Shaping a nanobody to a cyclic nucleotide-binding domain

A surface that mixes oily side chains, charges and exposed backbone poses a chemical problem: a binder has to cover the oily parts without stranding polar groups that were content in water. Here that surface belongs to a cyclic nucleotide-binding domain-containing protein from Rhodobacterales, and the binder is a 116-residue nanobody. All structures and outcomes below are computed from modelled interfaces, not measured.

The target sequence: MQIFEDALVRDFAKGDVLFRQGDPVRSMFLISAGSVALERPLKDGGLLTLQVAGPGAALAEASLFAETYHCDAVARSDAYVAVLSRAKFVAALRQWPDASMSLVEMHAKAVQAQRAD

The starting nanobody: QVQLQESGGGLVQAGGSLRLSCVASGRLYGFFDTVWFRQAPGKERKFVAAILGRKTRLAESVKGRFTISRDNAKNTVHLQMNSLKPEDTAVYYCHSLELLLLQVYWGKGTQVTVSS

The predicted pose of the binder on its target:
């Protein structure tokens, strides 16, 4: 069975937008190379950079069950990003319970590491 | 944990061929999905080729000269490089995507040098 048959490694040039705050969540992103800034526009016209994500970072993972993205994601450099359908990702987790448990374990460990500081 | 090992690099004359291999050890879910990047001295890593599921993609600069394939029985991905040019000289990196776990892995790289 083909998992993520529609997944693609996509090119994003510096300045390209991956998603905007308020857009419906349809995709998740895994950064292969380059960097992506998570940003929120300010009322005075300024820009708040929340995070700069590099290789290995997953974007919009926390939004799997949200309706819309909570920030903008903008390529800070030329970037190569795997784009995954949210619906197909959720469906694949149901087909692979061992992978689902591994993902849960990884997130639980990350939460515990944050609390230990 | 997945570890990646590249092999097959070396010195070759322009017009020659090399076959790079990337072998994965560890548990993989689904296909061994792989992206090849290369990095020339003083330059950024650049995309070369990808095999993701059953789909392949090649950079424009290598179309018609390179092919990418997978041997699932050996957890191995190959990059066949034909008609090599001096501008193909770089360290070639194997990069694996474990999409179900949202993880990426990198090999240490293998040097390819194409003399004129």
């Amino acid at each position: 069975m083909q998992i993520f048959e529609d997944a693609l490694v996509r090119d994003f040039a510096k300045g390209d937008v991956l998603f905007r705050q308020g857009d419906p969540v349809r995709s998740m992103f895994l950064i292969s190379a380059g960097s992506v800034a998570l940003e929120r526009p300010l009322k005075d016209g300024g820009l708040l950079t929340l995070q700069v994500a590099g290789p290995g970072a997953a974007l919009a993972e926390a939004s799997l069950f949200a309706e819309t993205y909570h920030c903008d994601a903008v390529a800070r450099s030329d970037a190569y990003v795997a784009v995954l359908s949210r619906a197909k990702f959720v469906a694949a987790l149901r087909q692979w319970p061992d992978a689902s448990m591994s993902l849960v374990e990884m997130h639980a460990k990350a939460v515990q590491a944050q609390r230990a500081d | 944990q997945v570890q990646l090992q590249e092999s097959g690099g070396g010195l070759v004359q322009a017009g020659g061929s090399l076959r790079l291999s990337c072998v994965a050890s560890g548990r993989l879910y689904g296909f061994f999905d792989t992206v090849w990047f290369r990095q020339a001295p003083g330059k950024e890593r650049k995309f070369v080729a990808a095999i993701l599921g059953r789909k392949t993609r090649l950079a424009e600069s290598v179309k018609g000269r390179f092919t990418i394939s997978r041997d699932n029985a050996k957890n191995t991905v190959h990059l066949q490089m034909n008609s090599l040019k001096p501008e193909d000289t770089a360290v070639y990196y194997c990069h694996s995507l474990e999409l179900l776990l949202l993880q990426v892995y990198w090999g240490k790289g293998t040097q390819v040098t194409v003399s004129s």

Numbering runs sequentially along each chain, with no antibody scheme. At the start, the binder's CDR3 loop lays a run of leucines against the target's helices and strands, while CDR1 and CDR2 reach loop regions and framework phenylalanines touch the target's Tyr80. Each variant is made from the best design so far and compared with it, and substitutions carry forward only when it becomes the new best.

Does the binder attach better after Y29F+Q103K? No, it is predicted to attach about as before. Without its hydroxyl, the CDR1 ring at 29 stays against the target's Asp98 and Ala99 but leaves Trp96. In CDR3, Gln103 rests on the target's Met106, whereas lysine only grazes it and Leu30. Neither contact seems to matter much.

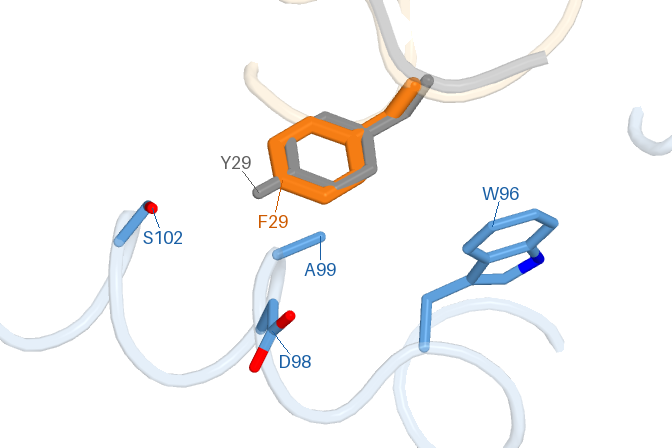
Y29F beside the target's Trp96, Asp98 and Ala99, with the old side chain gray, the new one orange and target residues blue. The close-ups each come from a single predicted structure, whose polar contacts are dashed; only those that persist from model to model count as bonds in the text.

Is the binder improved by Y29R+R57K? It appears not; predicted binding worsens sharply. The model cannot place this variant reliably, so there are no new contacts to read. It gives up both the ring at 29 and CDR2's Arg57, which hydrogen-bonds to the target's Val9 backbone and forms a salt bridge with Asp11. Either change could be responsible.

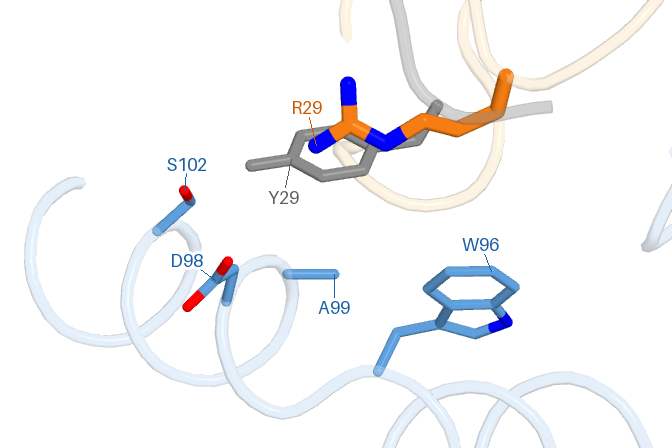
Y29R with the target's Trp96, Asp98, Ala99 and Ser102.

Does G53D lose or gain affinity? It gains predicted affinity and becomes the best design so far. Gly53 in CDR2 has no lasting contact, while aspartate reaches the target's Gln2. The binder's Asp33 and Val35 also pick up contacts with the target's Leu8 and Val9, respectively. Aspartate is less flexible than glycine, so it may help by steadying the loop.

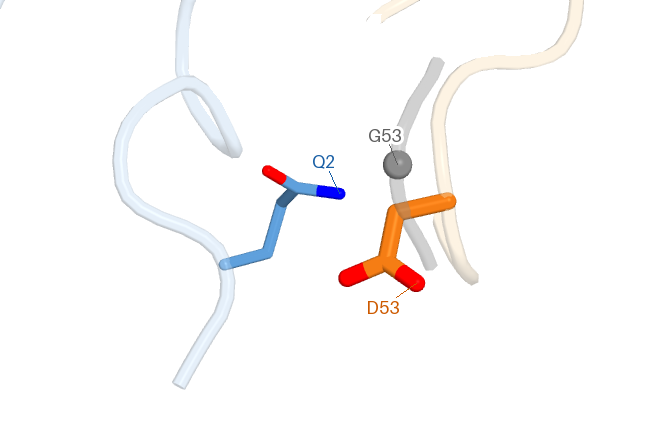
G53D with the target's Gln2.

Would D33Y help or hurt the interaction? The prediction is that it hurts badly. Asp33 in CDR1 lies against the target's Leu8 and Val9 and hydrogen-bonds to the Val9 backbone. Tyrosine touches both, plus Ala7, but loses that bond, and the binder's Phe31 and Val35 shed contacts. A bulky ring probably crowds a place suited to a slimmer polar group.

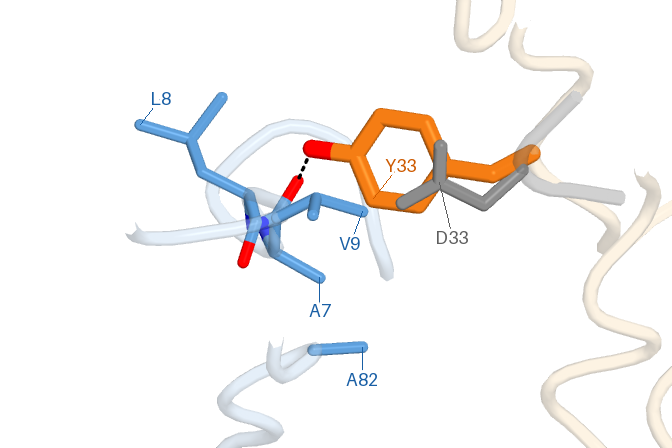
D33Y with the target's Ala7, Leu8 and Val9.

Does R57K+L102W make the binder hold on better? No, the modelled hold is far weaker. Lys57 keeps the salt bridge to the target's Asp11 but not the backbone bond, which arginine's broader head can make at the same time. In CDR3, tryptophan retains Leu102's target partners, Met28, Ala58, Glu61 and Phe89, and adds His107, yet the binder's Leu97 and Leu100 lose contacts. The larger ring may displace the loop, though the two effects cannot be separated.

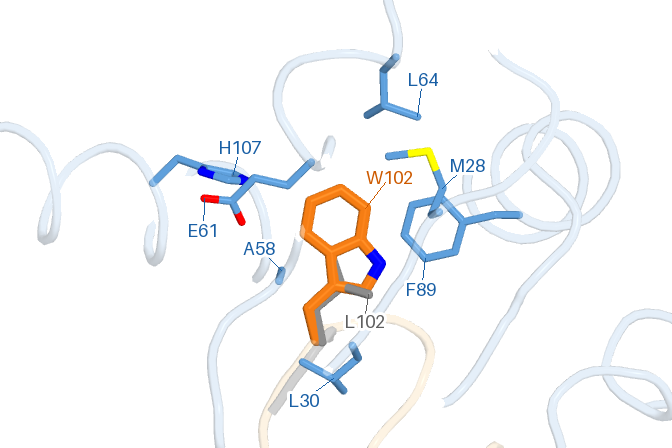
L102W among the target's Met28, Ala58, Glu61, Phe89 and His107.

Is R57Q+L102P an improvement? It appears not; computed binding falls steeply. Gln57 hydrogen-bonds to the target's backbone at Leu8 and Val9 but has no charge to offer Asp11. Pro102 touches the target's Leu30 and Ala58, abandoning Met28 and Phe89, and the binder's Phe31 shifts to different partners. Both the missing charge and proline's short, rigid ring are plausible causes.

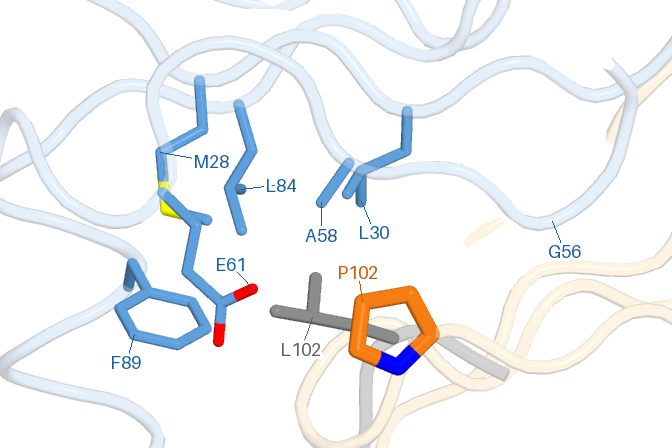
L102P with the target's Met28, Leu30, Ala58 and Phe89.

Is affinity lost or gained with F31L+L97F? Much is predicted to be lost. Phe31 in CDR1 nestles against the target's Ile3, Phe4 and Trp96, where leucine finds no stable contact. In CDR3, phenylalanine at 97 keeps the target's Leu30 but trades Val9 and Ser32 for Ala82, and the binder's Asp33 loses its backbone bond. Both substitutions are hydrophobic, which suggests that shape matters here as well as oiliness.

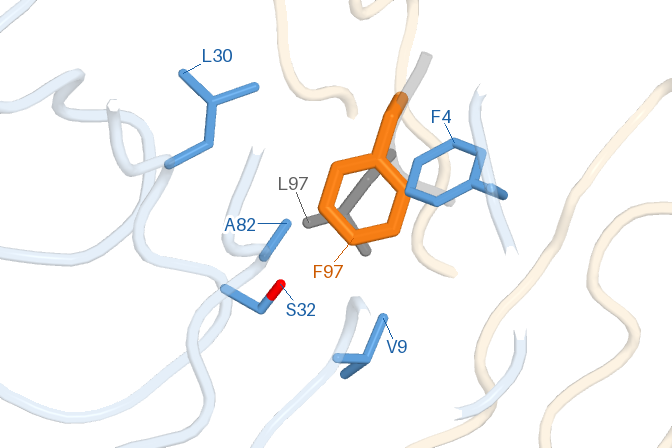
L97F with the target's Val9, Leu30, Ser32 and Ala82.

Would F31Y+D33Q help or hurt? Neither, really, according to the model. Tyr31 preserves the ring's contacts and adds the target's Met1. Gln33, whose amide can both donate and accept hydrogen bonds, engages the target's backbone at Ala7 as well as Val9. The binder's Val35, Leu100 and Leu102 lose some packing, perhaps offsetting these gains.

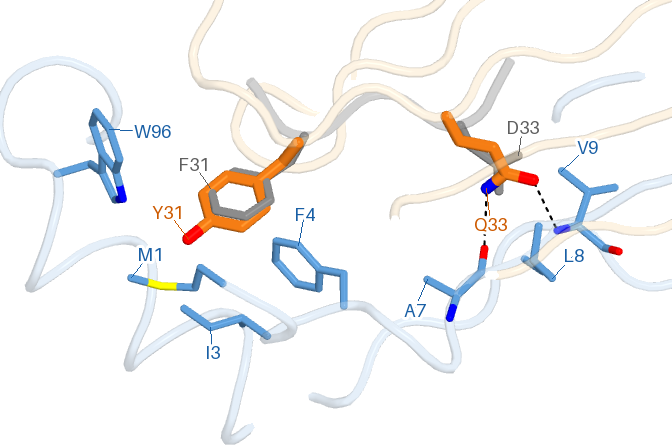
F31Y+D33Q with the target's Met1, Ile3, Phe4, Ala7, Val9 and Trp96.

Does the binder attach better with Y29L? No, predicted attachment is essentially unchanged. Tyr29 now leans on the target's Asp98 and Ala99, and leucine keeps no regular contact at all. This position evidently contributes little, despite touching the target.

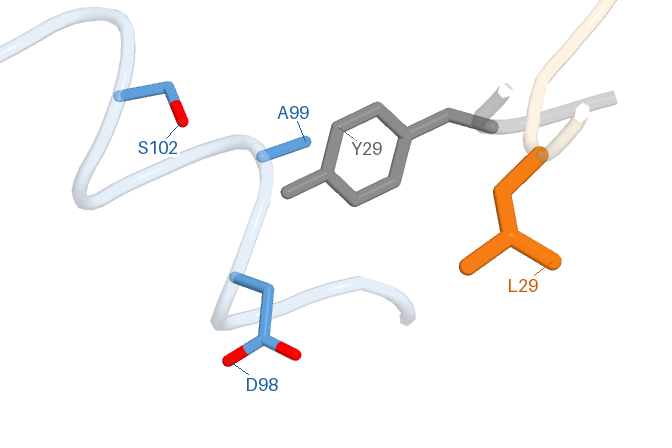
Y29L near the target's Asp98, Ala99 and Ser102.

Does L102E improve the binder? It appears not; binding is expected to be far worse, and no dependable bound structure emerges. Leu102 sits in a largely nonpolar patch that also includes the target's Glu61. Glutamate there would probably have to shed water and face a like charge. As a lone substitution, it shows directly how sensitive this position is.

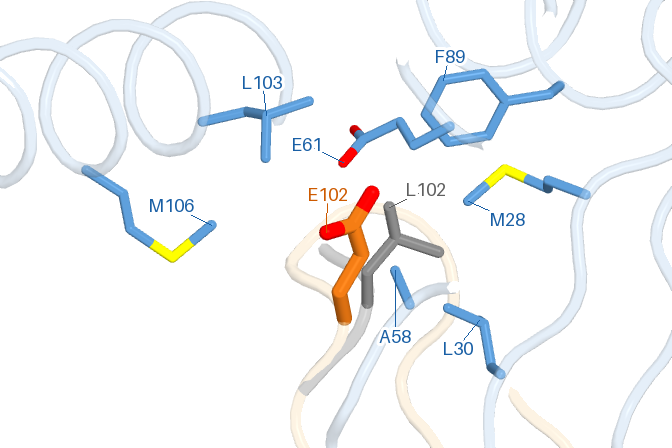
L102E with the target's Met28, Ala58, Glu61 and Phe89.

Does the L99W variant gain or lose affinity? It loses a great deal in the prediction. Leu99 in CDR3 fits against the target's Phe4 and Leu84, while tryptophan keeps only Leu84. The binder's Phe31 also leaves the target's Ile3, and Asp33 loses its backbone bond, suggesting that the oversized ring disturbs neighbouring CDR1.

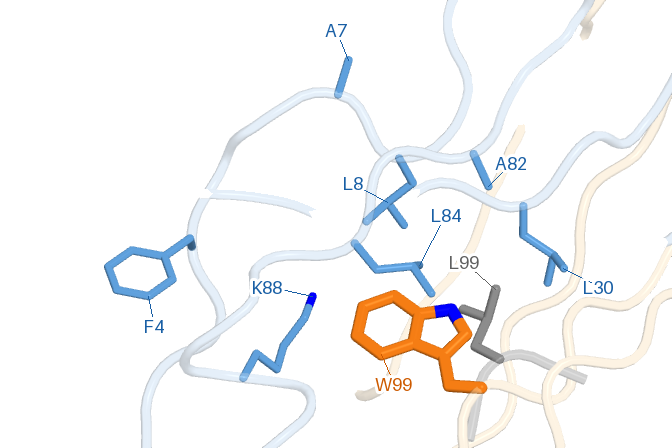
L99W with the target's Phe4, Leu8 and Leu84.

Would L52G+V104I help or hurt the interaction? It is predicted to help, giving a new best design so far. Removing CDR2's Leu52 gives up packing on the target's Glu5 and Ala7 and nearly all contact with Leu8, but the binder's Arg54 and Lys55 now reach the target's Gln2 and Leu8. In CDR3, Ile104 adds the target's Pro55 to valine's partners, Leu30 and Gly56. A resettled CDR2 or the extra packing could explain the gain, which comes even though the binder's Tyr29 pulls away and Asp33 loses its backbone bond.

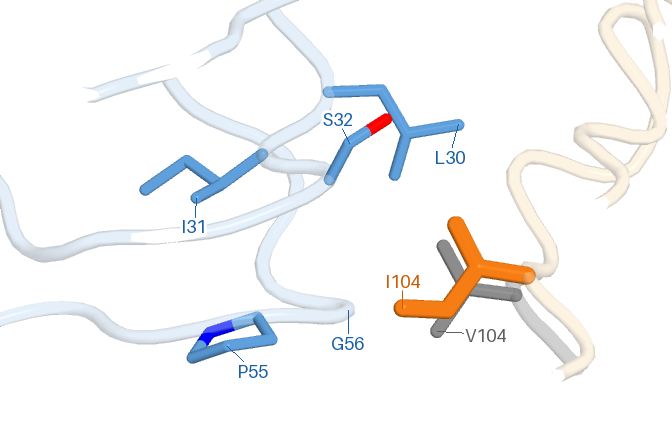
V104I with the target's Leu30, Pro55 and Gly56.

Does the binder attach better after D33Q+L101F? Yes, it is predicted to, and this pair carries forward. Asp33 by now only brushes the target, whereas the longer glutamine bonds to the backbone of Ala7 and Val9. In CDR3, Leu101 touches the target's Ala99 and Met106, while phenylalanine lies across Asp98, Ala99 and Ser102. Restored hydrogen bonding and a broader face on the helix may both contribute, but neither is tested alone.

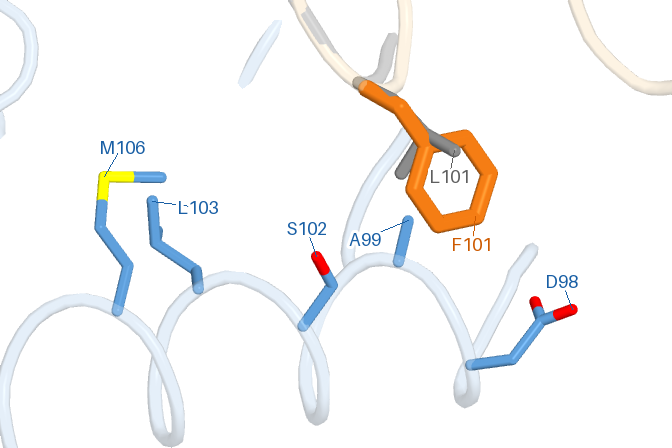
L101F with the target's Asp98, Ala99, Ser102 and Met106.

Is the binder improved by Y29F+F101W? It appears not; predicted binding hardly changes. Tyr29 has come to touch the target's Trp96 and hydrogen-bond to Asp98, and phenylalanine does neither. Trp101 keeps the target's Asp98 and Ala99 but loses Ser102, while the binder's Leu100 gains packing. Position 101 seems to tolerate a larger ring.

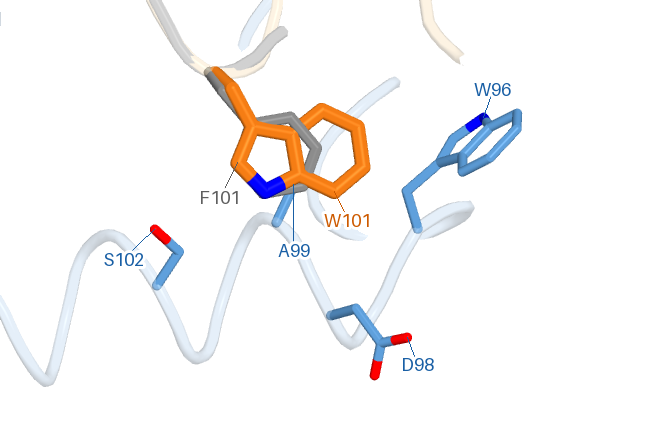
F101W with the target's Asp98, Ala99 and Ser102.

Does Y29N+L100T lose or gain affinity? It loses predicted affinity. Asn29 makes no persistent contact, and the smaller, more polar Thr100 exchanges leucine's target partners, Ala92, Trp96 and Ala99, for Phe4. Since losing contact at 29 costs little in other variants, the missing CDR3 leucine is the likelier cause.

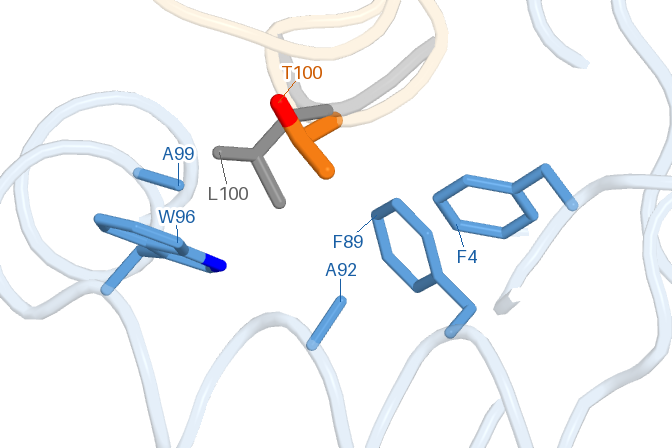
L100T with the target's Phe4, Ala92, Trp96 and Ala99.

Would I104V help or hurt? Neither, by the prediction, so isoleucine stays. Valine still meets the target's Leu30 and Gly56, losing only Pro55. This hints that L52G mattered more in the earlier pair, although the surrounding design has since changed.

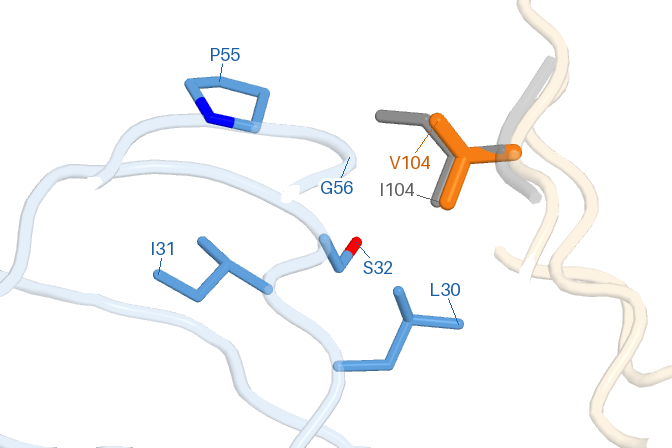
I104V with the target's Leu30, Pro55 and Gly56.

The best design overall combines D33Q, L52G, G53D, L101F and V104I. It is predicted to bind far better than the starting nanobody, with a confidently modelled interface.

Its sequence: QVQLQESGGGLVQAGGSLRLSCVASGRLYGFFQTVWFRQAPGKERKFVAAIGDRKTRLAESVKGRFTISRDNAKNTVHLQMNSLKPEDTAVYYCHSLELLFLQIYWGKGTQVTVSS

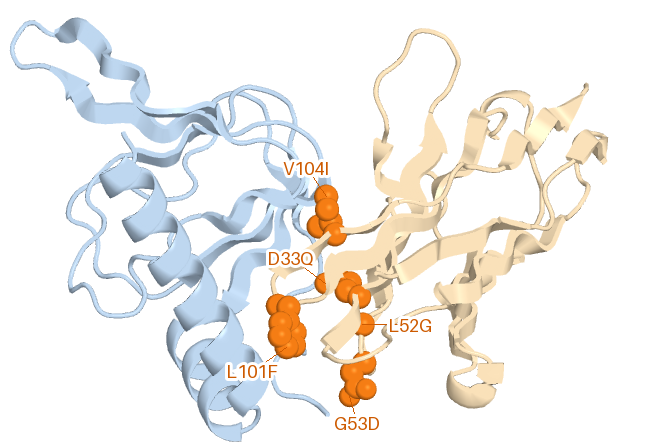
The final complex, with the target pale blue, the binder pale orange and side chains that differ from the start as orange spheres.

The predictions favor a closely fitted hydrophobic core. The clearest cases are the binder's Leu99, against the target's Phe4 and Leu84, and Leu102, against Met28 and Phe89. Paired substitutions also support keeping leucines at 97 and 100 and an aromatic ring at 31. Position 101 accommodates phenylalanine or tryptophan, 104 takes valine or isoleucine, and 29 is fairly permissive.

Beside that core, the models favor polar groups that meet the target's exposed backbone: the binder's Gln33 at Ala7 and Val9, and Arg57 bridging Val9 and Asp11, though arginine is never replaced alone. Nearby in CDR2, they favor aspartate at 53 and accept glycine at 52. The changes to avoid are tyrosine at 33, tryptophan at 99 and negative charge at 102, and every variant that replaces Arg57 or Leu102 is predicted to bind far worse.